The target is Universal stress protein UspA and related nucleotide-binding protein, from Methanocella.

Target sequence: MKVLLATDGMPHTERAVDYAIDHASRYKAELFVVYVLSPDREQRTAWAEGKRTVQAIKLKALSQEVGVTTMLEAGDPAESILRAADKICADFIILGASGRHEGGRRPLGSVSGKVARDAGCSIMIIR

Starting binder: MSEEEKELEERFRKLAEKQPKHLFEYPKKIAKEVDIELIPPKGKPVAVYRNGKLEVIGFEDFEKR

The two are predicted to dock like this:
């Protein structure tokens, strides 16, 4: 089974990272991580942040004997996540989301919503 | 429980039968520590795992404020 974890490296995705690693360890899933480069940052800085983030996840997963295949993508976040899922034939996508919008705001961001609407596999959102 | 809620739960059950069980059972185990929203293929309905409990809602309710 192939599981795709999508992250932007922000603190609110840490629970999703932990969930994905524990799941892969328990069910012997192939774990793939996609990091979508932020268009808001200079390209070299965004690349360096992406590499640091996926390497940290790889090391964390290794401590639980979970192998990780990492992917760095550029472009629209939702489209990049969907493209990555298609490329690996993902059976399952894991996303992180902030729960900090409790003040009557919609809890799901536009990226997560588009992925949930358009994906051909199950999506799990971890808050 | 409303008839809409019963219909959503039945649709979710039918969709879940076609998926690996651990995708739906493992969230129950850890949902006491995190909130989890699970969306089966074809996007409807949504399973919400919160405080160790499962609630099923429509995708439209999931998307709006």
């Amino acid at each position: 089974m192939k599981v795709l974890l999508a992250t932007d490296g922000m603190p609110h995705t840490e629970r999703a990272v932990d969930y994905a690693i524990d799941h892969a360890s328990r069910y012997k899933a192939e774990l793939f991580v996609v990091y979508v480069l932020s268009p808001d940052r200079e390209q070299r800085t965004a690349w360096a942040e992406g590499k640091r983030t996926v390497q940290a996840i790889k090391l964390k997963a290794l401590s639980q004997e979970v192998g990780v295949t990492t992917m760095l993508e550029a472009g629209d976040p939702a489209e990049s996540i969907l493209r990555a899922a298609d490329k690996i034939c993902a059976d399952f996508i894991i996303l992180g989301a902030s729960g900090r919008h409790e003040g009557g705001r919609r809890p799901l961001g536009s990226v997560s919503g588009k992925v949930a609407r358009d994906a051909g596999c199950s999506i799990m959102i971890i808050r | 429980m409303s008839e809409e809620e019963k219909e959503l739960e039945e649709r979710f059950r039918k969709l879940a039968e076609k998926q690996p069980k651990h995708l739906f059972e493992y969230p129950k185990k850890i949902a006491k520590e995190v909130d989890i929203e699970l969306i089966p293929p074809k996007g409807k309905p949504v399973a919400v795992y919160r405080n160790g409990k499962l609630e099923v809602i429509g995708f439209e309710d999931f998307e709006k404020r």

All structures and outcomes here are computational predictions, and none is an experimental measurement.

## Trial 1: Position 40

The starting binder is the first reference, and the change is P to L at position 40, a loop residue that only grazes target S122. The result is a predicted gain, and the variant becomes the reference.

L40 makes no more contact than the proline, but nearby binder I39 now meets target I125, and binder K44 hydrogen-bonds to the backbone of target A119. Removing the rigid proline may let these neighbours settle against the target.

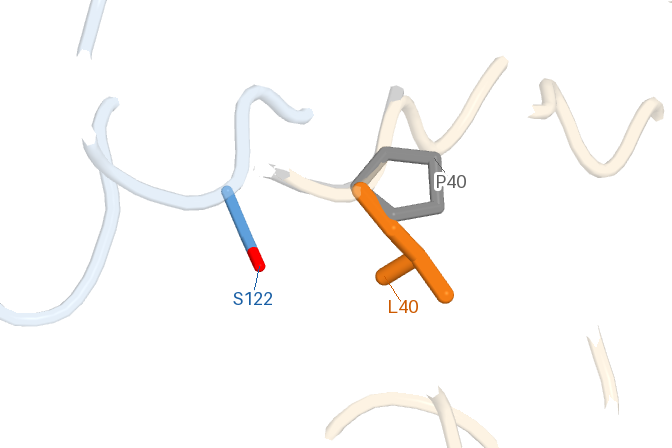
P to L at position 40 beside target S122, with the old side chain gray, the new one orange and the target blue. Each close-up shows one of several predicted models, with close polar atoms joined by dashes; only those that persist from model to model count as bonds in the text.

## Trial 2: Position 35

The change is D to Q at position 35. This loop aspartate forms a salt bridge with target R100 and a backbone hydrogen bond with target R127. The prediction is essentially unchanged, so the reference keeps D35.

Q35 retains the backbone bond and lies against R127. The R100 bridge disappears, as does one between binder E37 and target R105, which suggests that neither is essential.

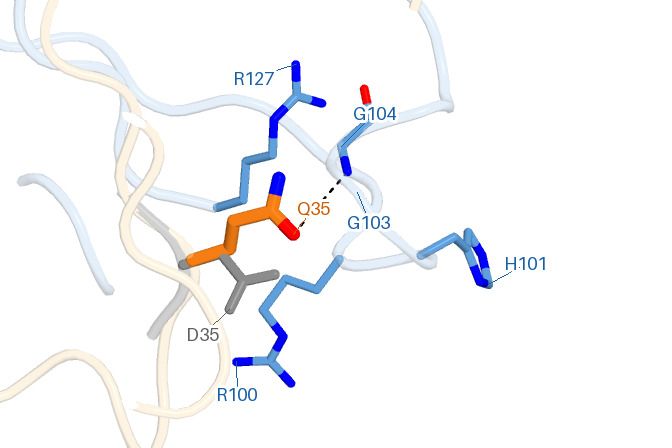
D to Q at position 35, with target R100, H101 and R127.

## Trial 3: Positions 15 and 63

This trial combines L to I at position 15 with E to L at position 63. L15, in the binder's first helix, has no lasting target contact, while E63, in the third, forms a salt bridge with target R117. Together they give a predicted gain, and both carry forward.

I15 stays off the target, and L63 brushes target L108 and R117. Binder E60 takes over the bridge to R117, and binder Q19 gains a hydrogen bond to target S122. These indirect effects may explain the gain, which cannot be assigned to either change alone.

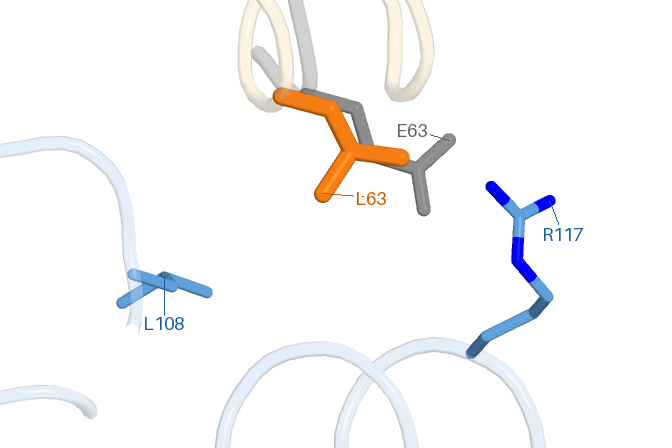
E to L at position 63, with target L108 and R117.

## Trial 4: Position 44

The change is K to R at position 44, where the loop lysine hydrogen-bonds to the backbone of target A116 and A119 and rests against R117. A predicted loss follows, and K44 stays.

R44 bonds to the backbone of A116 and R117 but no longer to A119, and binder I39 loses touch with target I125. Although the charge is conserved, lysine's compact amino group probably fits these backbone oxygens better than arginine's broad, flat tip.

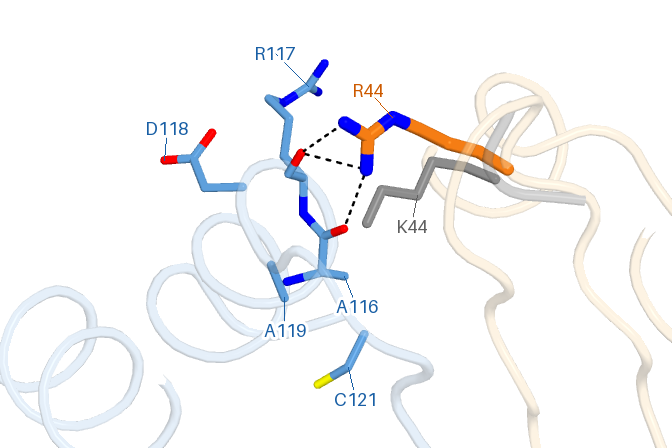
K to R at position 44, with target A116, R117 and A119.

## Trial 5: Positions 26 and 44

The changes are Y to L at position 26 and K to L at position 44. Y26, in the binder's second helix, lies against target Y19, D22, H23, R26 and Y27 and hydrogen-bonds to D22. K44 holds the target backbone at A116 and A119. The pair produces a predicted loss and is dropped.

L26 reaches the same residues without the hydrogen bond, while L44 has no lasting contact. Leucine's side chain cannot donate the bonds that lysine makes, a plausible cause, though losing the ring at 26 may also matter.

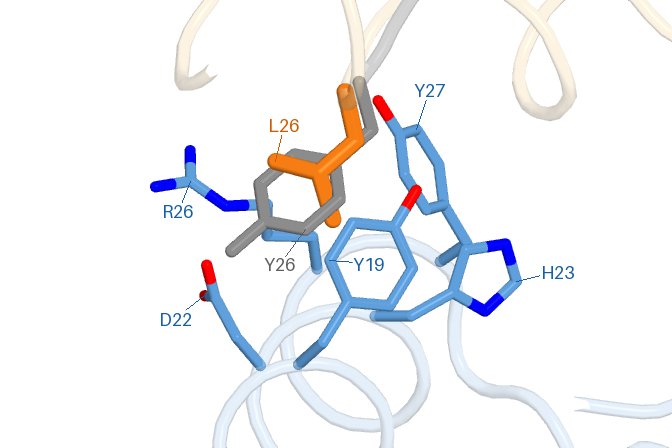
Y to L at position 26, with target Y19, D22, H23, R26 and Y27.

## Trial 6: Positions 26, 37 and 62

Here the changes are Y to F at position 26, E to D at position 37 and F to Y at position 62. Y26 lies on the target helix and bonds to its D22. E37, in the binder's first strand, pairs with the backbone of target I125 and forms a salt bridge with target R127. F62, in the third helix, touches target L108. The outcome is a predicted gain, and all three enter the reference.

F26 keeps its neighbours but gives up the hydrogen bond. D37 preserves both polar interactions and now also rests against I125, while Y62 extends to target P107. The bridge from binder E60 to target R117 is lost. A closer fit at 37 or 62 could be responsible, but this trial cannot separate the changes.

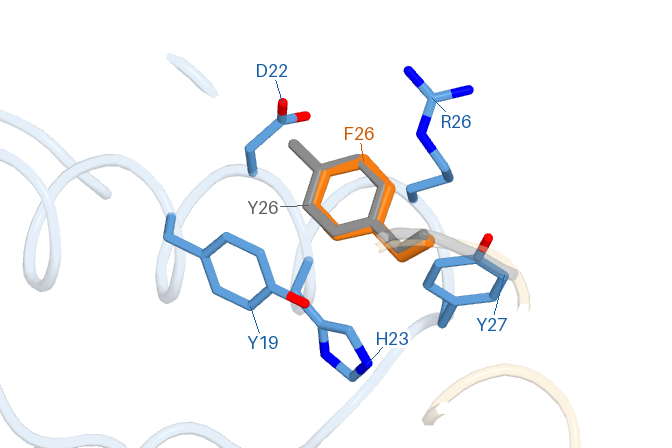
Y to F at position 26, with target Y19, D22, H23, R26 and Y27.

## Trial 7: Position 20

The change is P to A at position 20, in the loop before the binder's second helix, where the proline touches target M1. It brings a large predicted loss, and the reference stands.

A20 makes no steady contact. Binder Q19 loses its bond to target S122, and binder H22 loses its contact with M1 and its bond to target H23. Proline restricts the backbone, so it probably holds this loop in shape as well as supplying a nonpolar contact.

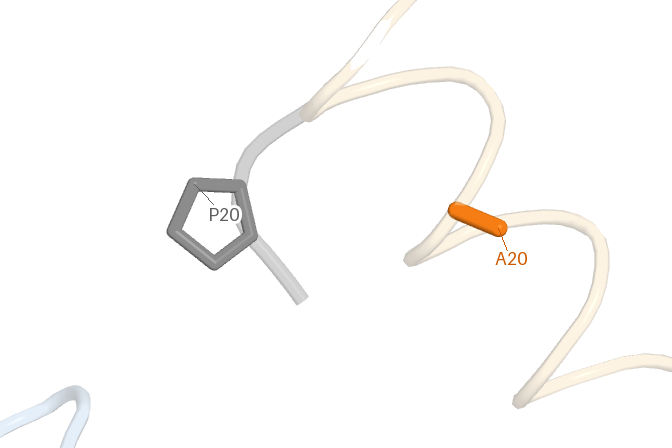
P to A at position 20, with the old binder laid onto the new pose and no target residue close enough to draw.

## Trial 8: Position 38

The change is L to E at position 38, a first-strand residue in light contact with target S122, I123 and M124. The predicted loss is large, so L38 remains.

The variant cannot be placed reliably on the target, leaving no new contacts to interpret. One likely difficulty is the cost of burying a charge beside the target's largely hydrophobic strand.

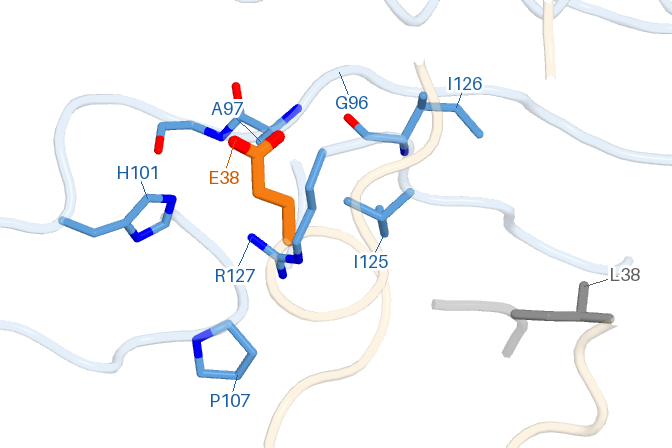
L to E at position 38, with the variant laid onto the earlier design's pose and target residues including H101, P107, I125, I126 and R127.

## Trial 9: Position 22

The change is H to Q at position 22, in the second helix. The histidine touches target M1, H23 and Y27 and hydrogen-bonds to H23. This yields a predicted gain, and Q22 joins the reference.

Q22 keeps M1 and Y27 without the bond to H23, and binder L23 gains contact with target S122. The flexible glutamine may let the helix sit more comfortably, but the contacts do not clearly explain the gain.

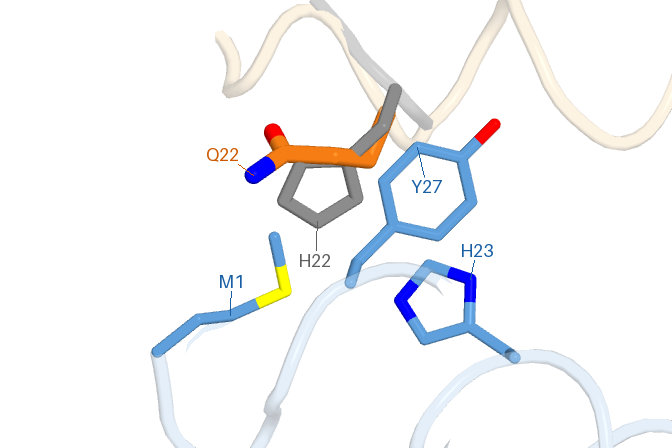
H to Q at position 22, with target M1, H23 and Y27.

## Trial 10: Positions 26, 35 and 39

This trial makes F to Y at position 26, D to E at position 35 and I to V at position 39. F26 covers the target helix from Y19 to Y27, and D35 bonds to the backbone of target R127. I39, in the first strand, both pairs with the backbone of target I123 and nestles against that residue. The combination is a predicted loss, and none of it is kept.

Y26 regains the bond to target D22 but leaves H23 and Y27. E35 adds contact with R127, while V39 keeps only its backbone bond. Reduced side-chain contact at 26 or 39 may be the cause.

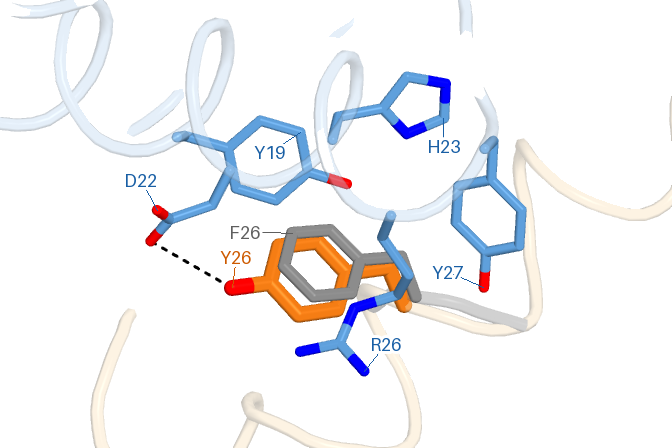
F to Y at position 26, with target Y19, D22, H23, R26 and Y27.

## Trial 11: Position 20

The change P to A at position 20 is now made in a reference carrying Q22, with the proline still against target M1. A large predicted loss results, and P20 is retained.

A20 loses M1, binder Q19 loses its bond to target S122, and binder Q22 leaves target M1 and Y27. The loop appears to depend on proline whether position 22 holds histidine or glutamine.

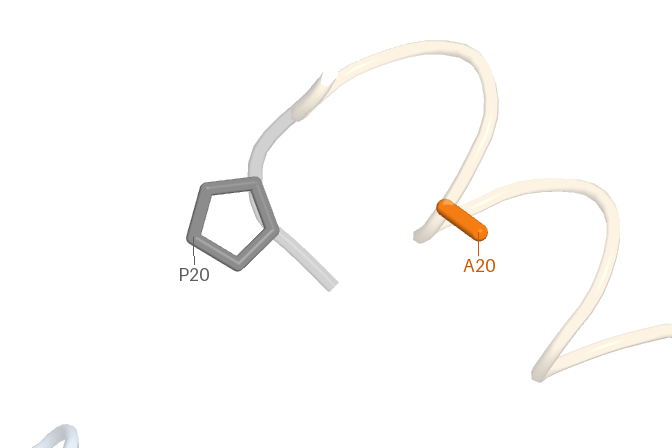
P to A at position 20, with the old binder overlaid on the new pose and no target residue within drawing range.

## Trial 12: Position 19

The change is Q to A at position 19, a loop residue that hydrogen-bonds to target S122. The variant shows a large predicted loss and is set aside.

A19 has no lasting contact, binder L23 leaves target M124, and binder R65 comes near the similarly charged target R105. A methyl group cannot replace glutamine's amide, whose bond probably anchors this part of the binder.

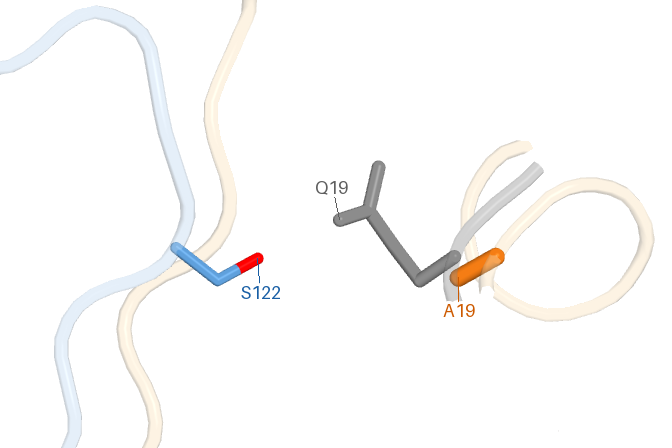
Q to A at position 19, with target S122.

## Trial 13: Position 36

The change is I to M at position 36, where the first strand meets a hydrophobic patch of target Y19, M124 and I126. A predicted gain makes this variant the reference.

M36 touches the same residues. Binder P27 and L38 gain contact with target M124, and binder D35 with target R127, while binder L23 and I39 stop resting against target M124 and I123, respectively. Unbranched, flexible methionine may adapt to the patch and let its neighbours sit closer.

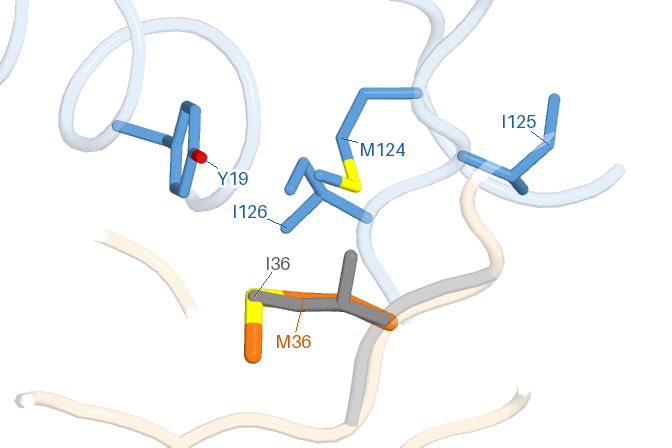
I to M at position 36, with target Y19, M124, I125 and I126.

## Trial 14: Position 20

With M36 in the reference, the change is P to A at position 20, replacing the loop proline that touches target M1. The outcome is a large predicted loss, and the reference holds.

A20 is again out of contact. Binder Q22, F26 and P27 lose target Y27, H23 and M124, respectively, although the Q19 bond is not lost this time. Every trial of this change removes the proline's M1 contact and disturbs position 22, suggesting that P20 helps seat the second helix.

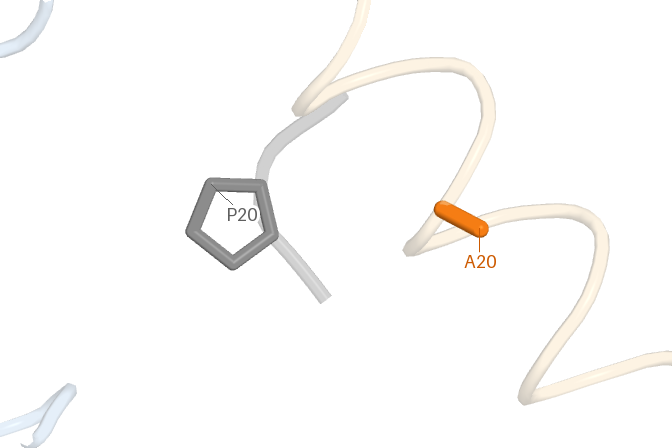
P to A at position 20, with the old binder placed on the new pose and no target residue near enough to show.

## Trial 15: Position 26

The only change is F to Y at position 26, whose ring touches target Y19, D22, H23, R26 and Y27. The predicted effect is about neutral, and F26 stays.

Y26 gains the hydrogen bond to D22 and loses contact with H23, apparently an even trade. This suggests that the gain in trial 6 and the loss in trial 10 owe more to the accompanying changes.

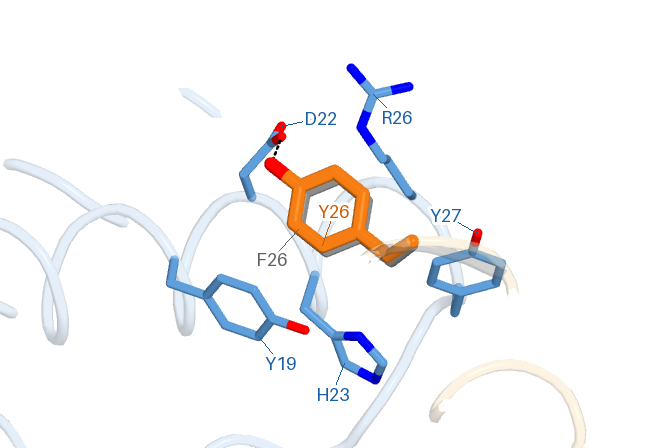
F to Y at position 26, among target Y19, D22, H23, R26 and Y27.

## Trial 16: Position 38

The change is L to V at position 38, where the strand leucine now rests against target M124. It leads to a predicted loss, so the reference keeps L38.

V38 still touches M124, but binder M36 loses that contact as binder L23 regains it. The shorter, beta-branched valine may upset the fit around M124, so hydrophobic character alone seems insufficient here.

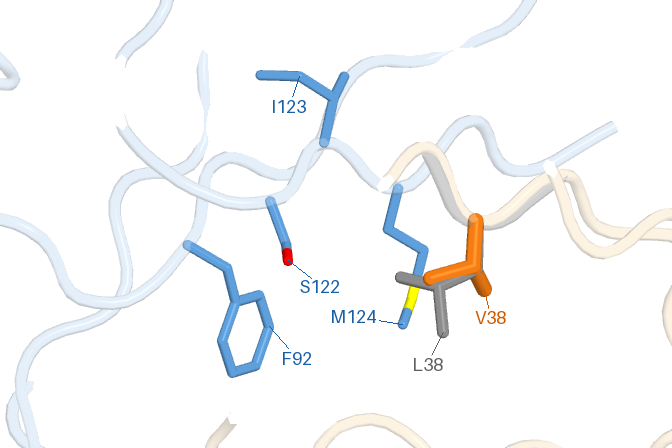
L to V at position 38, with target F92, S122, I123 and M124.

## The best design

The best design is the variant from trial 13, a large predicted gain over the start, with a confidently modelled interface. It carries I15, Q22, F26, M36, D37, L40, Y62 and L63.

Final binder: MSEEEKELEERFRKIAEKQPKQLFEFPKKIAKEVDMDLILPKGKPVAVYRNGKLEVIGFEDYLKR

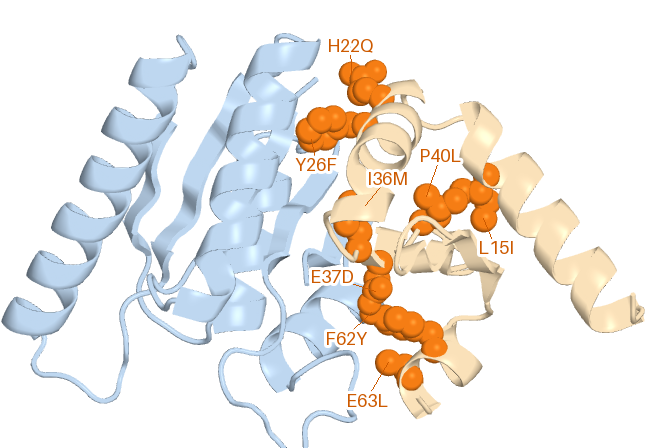
The final complex, with the target pale blue, the binder pale orange and the side chains that differ from the start as orange spheres.

## What this target wants from a binder

The predictions favor a binder that pairs its backbone at positions 35, 37 and 39 with target R127, I125 and I123. Alongside, they favor methionine at 36 and leucine at 38 over the hydrophobic surface around target M124, with an acidic residue at 37 facing target R127.

Against the target helix from Y19 to Y27, phenylalanine and tyrosine at binder position 26 fare about equally, and glutamine is preferred to histidine at 22. The preceding loop is especially sensitive, with glutamine favored at 19 to bond to target S122 and proline at 20 against target M1.

Lysine at binder position 44 suits the target backbone at A116 and A119, and leucine is preferred to proline at nearby position 40. In the modelled complex, binder F59 covers target A116 and R117, and binder Y62 and L63 meet target L108, though no trial isolates their contributions.

The predictions most strongly disfavor alanine at binder position 19 or 20 and glutamate at 38. Even conservative replacements, valine at 38 and arginine at 44, bring predicted losses, so side-chain shape appears to matter at these sites as well as charge or hydrophobicity.